# Fitting a helical minibinder to a charged and aromatic surface

A binder for this site on a DUF4783 domain-containing protein from Bacteroidota faces a mixed chemical problem. Aromatic and aliphatic side chains lie close to acidic and basic ones, and while covering nonpolar surface is generally favorable, taking water away from a charge is costly unless a partner compensates.

Target sequence: MRAIILFFILGMFGQTNAQQTNTQSKTMDLSKLTNKTVKDAIEALQAGDKRWYSFFVENPEMTDDGNSVNFKSFFSKALGTEKFLTIDKVENNGHDVYGNFKAGSWGTFKVFFKFHQNADGKFYKLDIGQASY

Starting binder, 75 residues: MTVEEFLAEAERRFDAMIAFMEELGETDPEFLQLFADEGEEQTLEELRELLKYFIGKLRKFFNHWKEEVREAAAQ

Structure prediction before any mutation:
Amino acid sequence: MRAIILFFILGMFGQTNAQQTNTQSKTMDLSKLTNKTVKDAIEALQAGDKRWYSFFVENPEMTDDGNSVNFKSFFSKALGTEKFLTIDKVENNGHDVYGNFKAGSWGTFKVFFKFHQNADGKFYKLDIGQASY
Amino acid sequence: MTVEEFLAEAERRFDAMIAFMEELGETDPEFLQLFADEGEEQTLEELRELLKYFIGKLRKFFNHWKEEVREAAAQ
């Protein structure tokens, strides 16, 4: 129980066990996604597909837990390595997505992805962060 | 020390570490190279954005760790 306290600074990098299952990406249940453009974008994210970028304007705004981050730099690391394990709910006419998100080797977190859509149907802003629900 | 006193001190020290990393991101190009992709040539601006990505993950891990500590203390 107390081991978690001792490893804070070392984080998840302290030990990576070589024994890993070959868990391939499977099509997860996306039926809670009620907005078609959001669903198509999340399908691309889940597949690690560079079509992910095509759903956005050239330089979309992005926040991570309220802190401004560069969209392209963020997904240069995250696309293909981070994905939802579940979609738990949506809000705001399907623009706000909540679920368990595997952030690579960092862990799995409850998160939100909030897509902001312009009149042309492109996303001009993506707000993400740790969620409490 | 109570659990909440411990977590408050841990958070103060975590915030200080983040501030130090942010300072080094502005003043120390060798520090920024720790975040470079292997075999890639990246600008300092690109490396600063990778630092921000790393800090974002570290903060989520820290927040998760705090909750694990609280849950353990409530047993």
């Amino acid at each position: 129980m107390r081991a978690i306290i001792l490893f804070f600074i070392l984080g998840m990098f302290g030990q990576t066990n070589a024994q890993q299952t070959n868990t391939q990406s499977k099509t997860m249940d996306l039926s809670k996604l009620t907005n078609k453009t959001v669903k198509d974008a999340i399908e691309a994210l889940q597949a690690g597909d560079k079509r992910w970028y095509s759903f956005f304007v050239e330089n979309p705004e992005m926040t991570d837990d309220g802190n401004s981050v560069n969209f392209k730099s963020f997904f240069s690391k995250a696309l293909g390595t981070e994905k939802f394990l579940t979609i738990d709910k949506v809000e705001n006419n399907g623009h706000d997505v909540y679920g368990n998100f595997k952030a690579g080797s960092w862990g799995t977190f409850k998160v939100f992805f909030k897509f902001h859509q312009n009149a042309d149907g492109k996303f001009y802003k993506l707000d993400i962060g740790q969620a409490s629900y | 020390m109570t659990v909440e006193e411990f977590l408050a001190e841990a958070e103060r020290r975590f915030d200080a570490m983040i501030a130090f990393m942010e300072e080094l991101g502005e003043t120390d190009p060798e520090f920024l190279q720790l975040f470079a992709d292997e075999g890639e040539e990246q600008t300092l601006e690109e490396l600063r954005e990778l630092l921000k990505y790393f800090i974002g993950k570290l903060r989520k891990f820290f927040n998760h760790w705090k909750e694990e500590v609280r849950e353990a203390a409530a047993q």

All structures and binding changes described here are computational predictions, not experimental observations.

The starting binder engages the target mainly through its third helix. Each candidate is made from the best design so far, the incumbent, and compared with it. Replacements always refer to the binder.

## 1. p.Glu68Gln

The replacement p.Glu68Gln is predicted to be harmless but brings no gain, so the starting design stays. Neither glutamate nor glutamine at this helix 3 position keeps a steady hold on the target, which probably explains why removing the charge matters little.

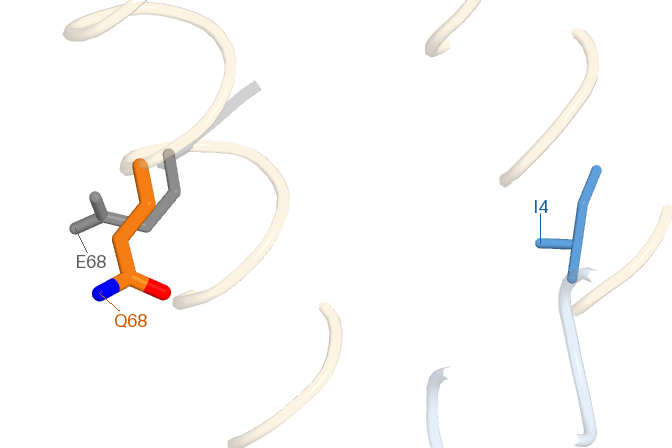
The p.Glu68Gln site with target Ile4, showing the old side chain in gray, the new one in orange and the target residue in blue. Dashes in these pictures mark polar contacts in a single prediction; the text goes by what most predictions agree on, which may be fewer bonds.

## 2. p.His64Asn

With p.His64Asn, predicted binding is far weaker, and the candidate is dropped. Binder His64, on helix 3, rests against target Phe109; with asparagine, the binder cannot be placed reliably. This interface may depend on the ring's packing, though no dependable structure shows what changes.

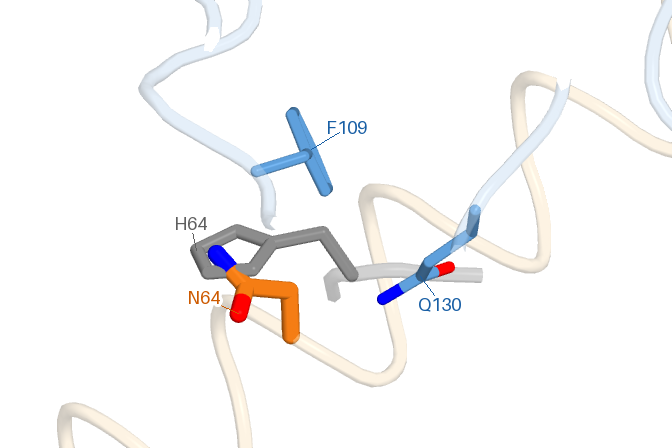
The replacement p.His64Asn beside target Phe109 and Gln130.

## 3. p.Asp37Trp/p.Phe54Gly/p.Lys60Thr/p.Trp65Asp

This combination ranks far lower and is discarded. In the incumbent, binder loop residue Asp37 pairs with target Lys77, binder Phe54 meets target Trp106, and binder Lys60 forms salt bridges to target Asp64 and Asp65. Binder Trp65 has no lasting contact. The candidate yields no trustworthy complex, plausibly because charge pairing and aromatic packing are removed together, but no single replacement can be blamed.

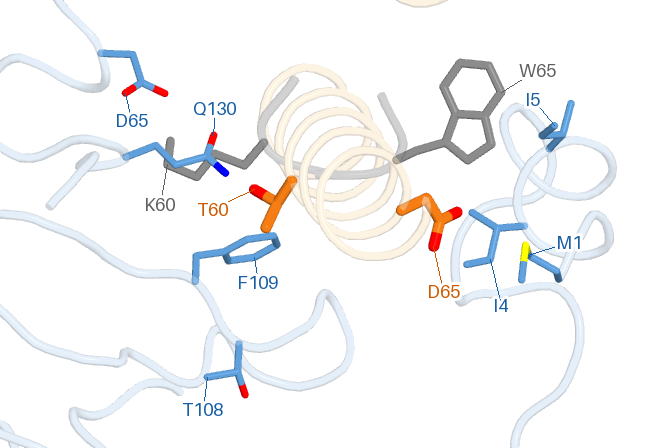
The replacements p.Lys60Thr/p.Trp65Asp laid onto the incumbent's pose, with target residues including Ile5, Asp65 and Phe109.

## 4. p.Gly39Asp/p.Leu50Asn/p.Lys60Arg/p.Phe61Met

Together these replacements are expected to enhance affinity, and all pass into the new incumbent. On helix 3, binder Asn50 keeps leucine's contact with target Lys77 and adds a hydrogen bond to it. Binder Arg60 preserves the salt bridges to target Asp64 and Asp65. Where binder Phe61 lies against target Gly11 and Met12, methionine reaches target Ile9, Phe13, Trp106 and Phe109, suggesting that a flexible nonpolar chain suits this cluster.

Binder loop position 39 has no stable contact before or after. Elsewhere, binder Lys52 lets go of target Ser68 and Val69, and binder Lys57 of target Ala103. The net gain belongs to the whole set.

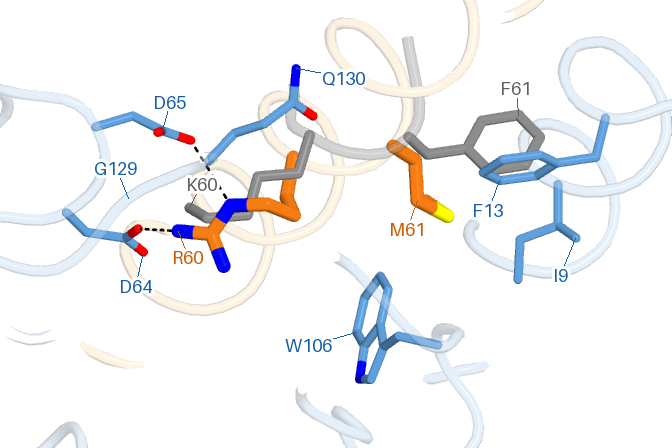
The replacements p.Lys60Arg/p.Phe61Met among target Ile9, Phe13, Asp64, Asp65 and Trp106.

## 5. p.Leu58Val

Predicted binding is essentially unchanged by p.Leu58Val, and leucine is retained. Either side chain only grazes target Trp106 from helix 3, so shortening it seems to sacrifice little.

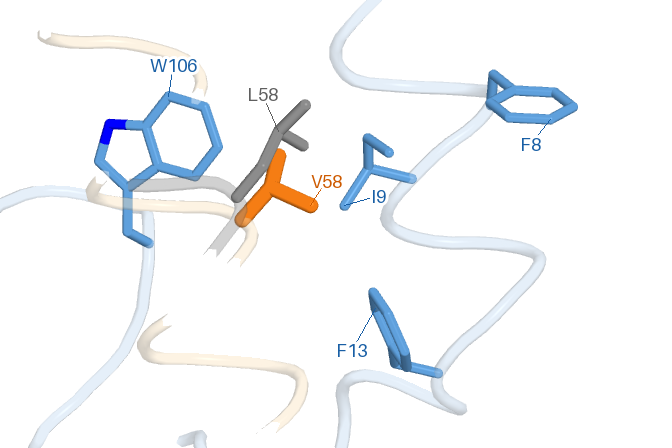
The replacement p.Leu58Val with target Phe8, Ile9, Phe13 and Trp106.

## 6. p.Arg60Val

The p.Arg60Val candidate ranks far worse, leaving the incumbent in place. Binder Arg60 pairs with target Asp64 and Asp65 while lying against target Phe109, Gly129 and Gln130. With valine, no reliable binding arrangement emerges, presumably because this short, neutral side chain offers neither the reach nor the charge.

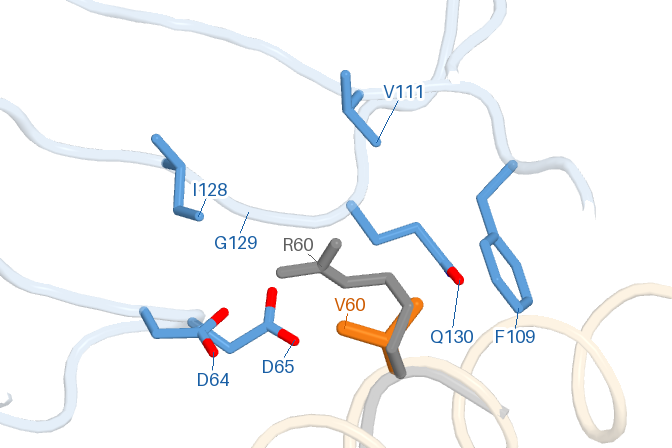
The replacement p.Arg60Val overlaid on the incumbent's pose, near target Asp64, Asp65 and Phe109.

## 7. p.His64Asn

Made on the present incumbent, p.His64Asn gives stronger predicted binding and is carried forward. Binder His64 touches target Phe109 and has a backbone hydrogen bond with target Gln130. Asparagine keeps that packing, hydrogen-bonds to target Gln130 and adds a bond to the backbone of target Thr108, as suits an amide that can both donate and accept. Binder Lys52 and Lys57 also regain the contacts lost in candidate 4.

The same replacement ranks far lower in candidate 2, so its value depends on its surroundings. Perhaps binder Arg60 and Met61 seat the helix so that the amide can find partners, although their role is not isolated.

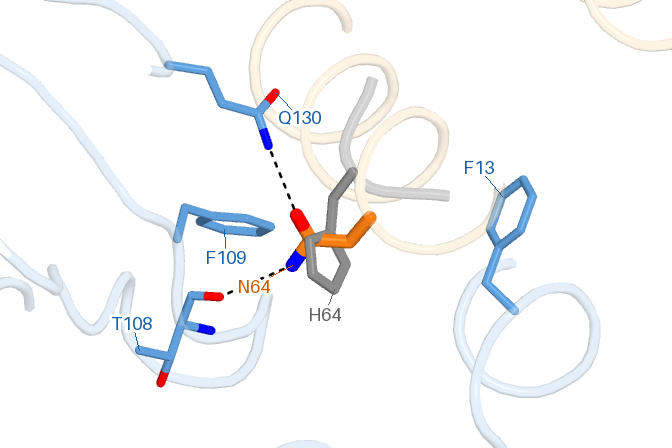
The replacement p.His64Asn with target Phe13, Thr108, Phe109 and Gln130.

## 8. p.Asp37Glu/p.Glu49Leu/p.Phe54Leu/p.Arg60Thr

This set is predicted to be very harmful and is not kept. In the incumbent, binder Asp37 pairs with target Arg2 and Lys77, binder Glu49 hydrogen-bonds to the backbone of target Asn70, and binder Phe54 nestles against target Ile5, Ile9 and Trp106. The candidate has no credible placement. Losing the salt bridge from binder Arg60 to target Asp64 is a likely contributor, given candidate 6, but the other replacements may also matter.

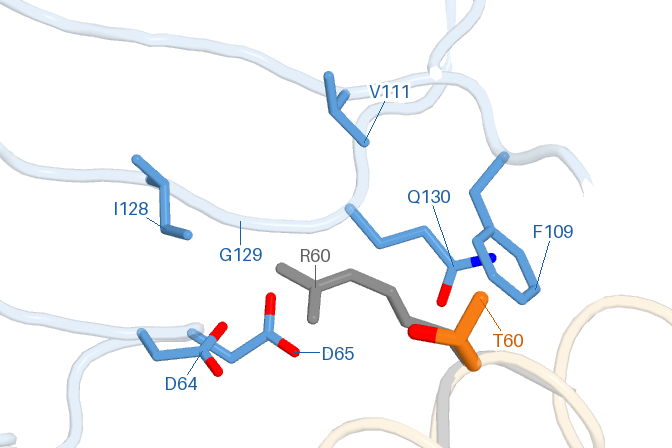
The replacement p.Arg60Thr laid onto the incumbent's pose, with target Asp64, Asp65 and Gln130.

## 9. p.Gln33Phe/p.Leu34Trp/p.Glu49Tyr/p.Trp65Ala

These replacements are expected to reduce affinity sharply, and the incumbent stands. On helix 2, binder position 33 only brushes target Met1 either way, while Trp34 loses leucine's contact with that residue. On helix 3, binder Tyr49 leaves target Val69 and Asn70 for target Lys77 and the backbone of Phe74, and binder Ala65 loses tryptophan's contact with target Phe13.

Binder Asn50 and Tyr53 also stop packing against target Lys77, and binder Lys52 against target Val69. The new tyrosine may displace its neighbors, though its effect cannot be separated from the rest.

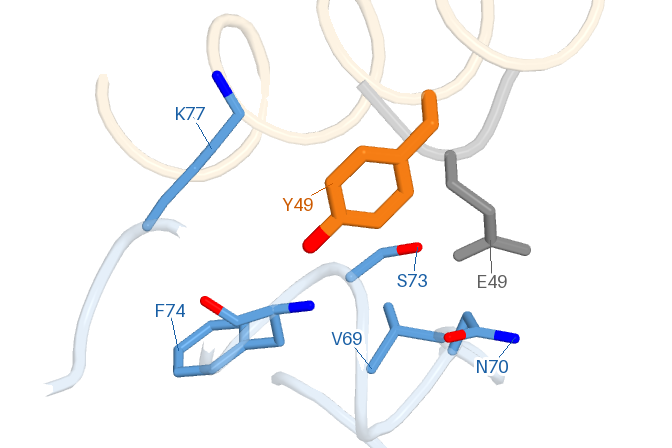
The replacement p.Glu49Tyr with target Val69, Asn70, Ser73, Phe74 and Lys77.

## 10. p.Phe35Ser/p.Glu38Asp/p.Leu58Phe/p.Met61Leu

Predicted binding is much weaker for this candidate, which is set aside. Binder Leu61 keeps target Trp106 and Phe109 but lacks methionine's contacts with target Ile9 and Phe13, and binder position 58 switches from target Ile9 to Trp106. Binder Ser35 gives up a faint contact with target Met1 and Ile5, while binder position 38 remains unengaged.

The binder also shifts, separating its Asp37, Phe54 and Trp65 from target Lys77, Ile5 and Phe13, respectively. Together the replacements appear to loosen its grip on the target's N-terminal helix.

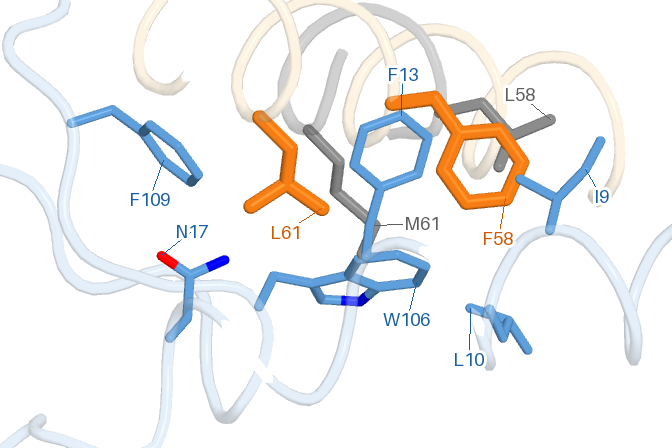
The replacements p.Leu58Phe/p.Met61Leu near target Ile9, Phe13, Trp106 and Phe109.

## 11. p.Lys52Asn

On its own, p.Lys52Asn ranks far lower, so lysine stays. From helix 3, binder Lys52 hydrogen-bonds to the backbone of target Ser68 and leans on target Val69. Asparagine does neither, probably because it is too short. Binder Glu49 also loses its bond to target Asn70, and binder Trp65 its contact with target Phe13.

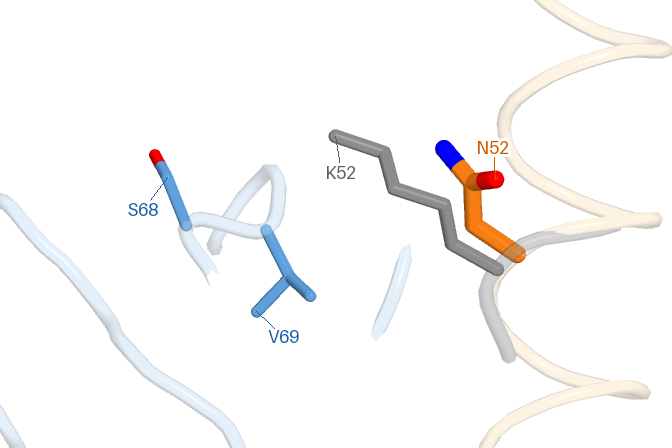
The replacement p.Lys52Asn beside target Ser68 and Val69.

## 12. p.Lys52Glu/p.Tyr53Asp/p.Lys57Met/p.Met61Glu

This group is predicted to be severely harmful and is rejected. In the incumbent, binder Tyr53 lies against target Phe74 and Lys77 and hydrogen-bonds to target Glu82, which also pairs with binder Lys57. No convincing complex forms for the candidate. Removing those partners, reversing the charge at binder position 52 and presenting an acid to the nonpolar cluster around binder position 61 could all contribute.

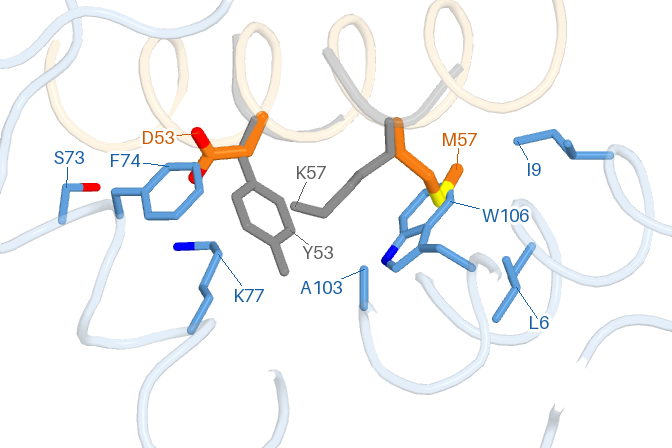
The replacements p.Tyr53Asp/p.Lys57Met overlaid on the incumbent's pose, with target Phe74, Lys77, Ala103 and Trp106.

## 13. p.Arg60Asn

The replacement p.Arg60Asn is expected to reduce affinity greatly and is not adopted. Binder Arg60 forms a salt bridge to target Asp64, whereas the asparagine variant cannot be positioned with confidence. Polarity alone apparently does not substitute for a long, positively charged side chain.

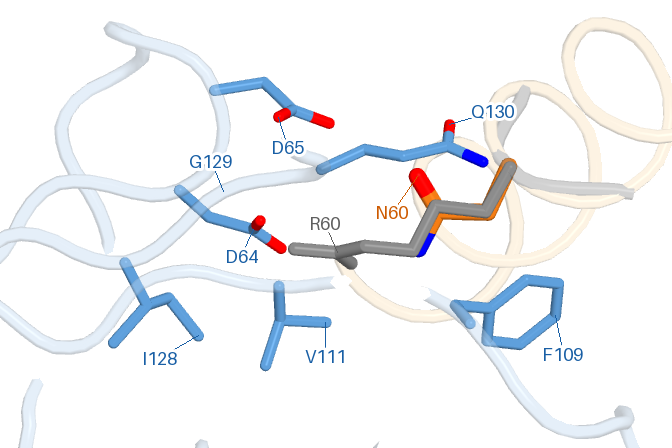
The replacement p.Arg60Asn laid onto the incumbent's pose, near target Asp64, Phe109 and Gln130.

## 14. p.Arg60Phe

With p.Arg60Phe, the candidate ranks far worse, and arginine remains. Phenylalanine preserves the contacts with target Phe109, Gly129 and Gln130 and touches target Asp65, but cannot form the salt bridge to target Asp64. Binder Lys52 also releases target Ser68 and Val69, and binder Lys57 releases target Ala103. Since local packing survives, the missing charge is a likely explanation.

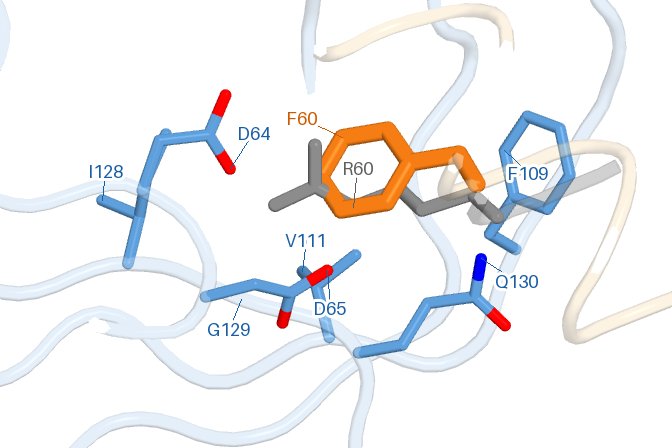
The replacement p.Arg60Phe among target Asp64, Asp65, Phe109, Gly129 and Gln130.

## 15. p.Leu34Trp

Taken alone, p.Leu34Trp ranks about level with the incumbent, which is retained. Binder Leu34 touches target Met1, and tryptophan extends to target Ile5 as well, yet the added contact brings no predicted benefit. This replacement by itself therefore does not account for the large loss in candidate 9.

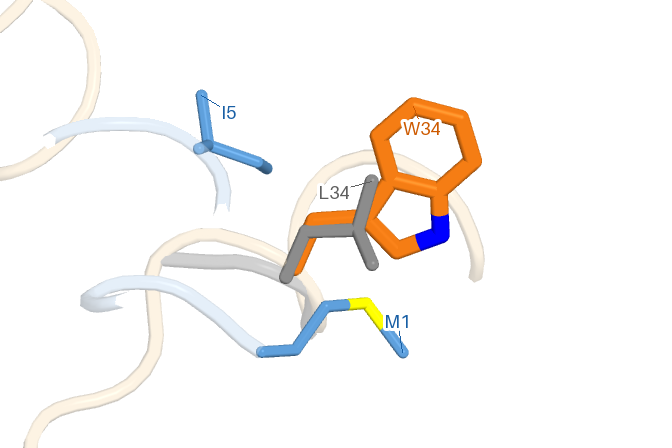
The replacement p.Leu34Trp beside target Met1 and Ile5.

## 16. p.Asp37Glu/p.Asn50Leu/p.Lys52Trp/p.Met61Tyr

Predicted binding is far weaker with this combination, and the incumbent holds. The candidate has no dependable bound structure, so explanations are tentative. Leucine cannot reproduce the side-chain hydrogen bonding of binder Asn50, the partner of target Lys77. Bulky rings may also fit poorly where binder Lys52 meets target Ser68 and binder Met61 enters the nonpolar cluster.

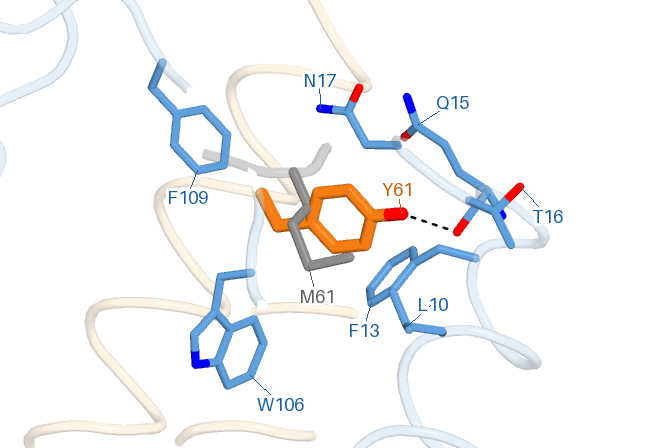
The replacement p.Met61Tyr overlaid on the incumbent's pose, with target Phe13, Trp106 and Phe109.

## The final design and what the target wants

The best design is candidate 7, carrying p.Gly39Asp/p.Leu50Asn/p.Lys60Arg/p.Phe61Met/p.His64Asn. It ranks far higher than the start, and its interface is predicted with confidence.

Final sequence: MTVEEFLAEAERRFDAMIAFMEELGETDPEFLQLFADEDEEQTLEELRENLKYFIGKLRRMFNNWKEEVREAAAQ

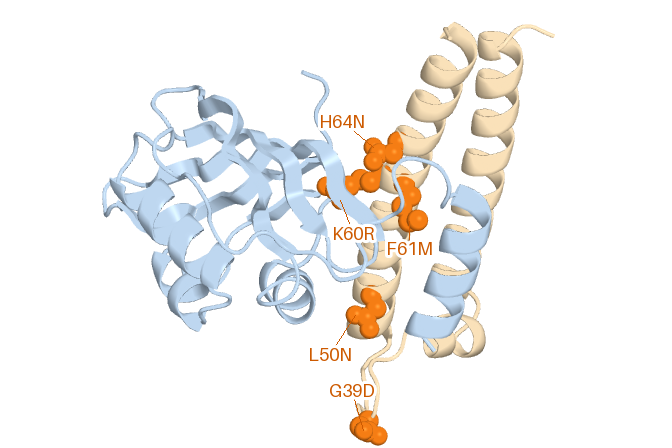
The final complex, with the target in pale blue, the binder in pale orange and side chains that differ from the start as orange spheres.

The predictions favor an interface carried by binder helix 3, with a long, positive side chain at position 60 facing target Asp64 and a lysine at 52 reaching the backbone of target Ser68. They favor asparagine at binder position 64 only alongside the replacements of candidate 4, which include flexible Met61 among target Ile9, Phe13, Trp106 and Phe109, and polar Asn50 beside target Lys77.

Other preferences rest on modelled contacts and combined replacements, and so are less certain. In the binder, they are acids at 37 and 49, Tyr53 and Lys57 to partner target Glu82, and aromatics at 54, 62 and 65 against the target's N-terminal helix. Binder positions 34, 58 and 68 tolerate the single replacements tried, without gain. The predictions argue against neutral residues at binder position 60, shortening position 52, adding acids along the central binding face, and assuming that a replacement behaves alike in every background.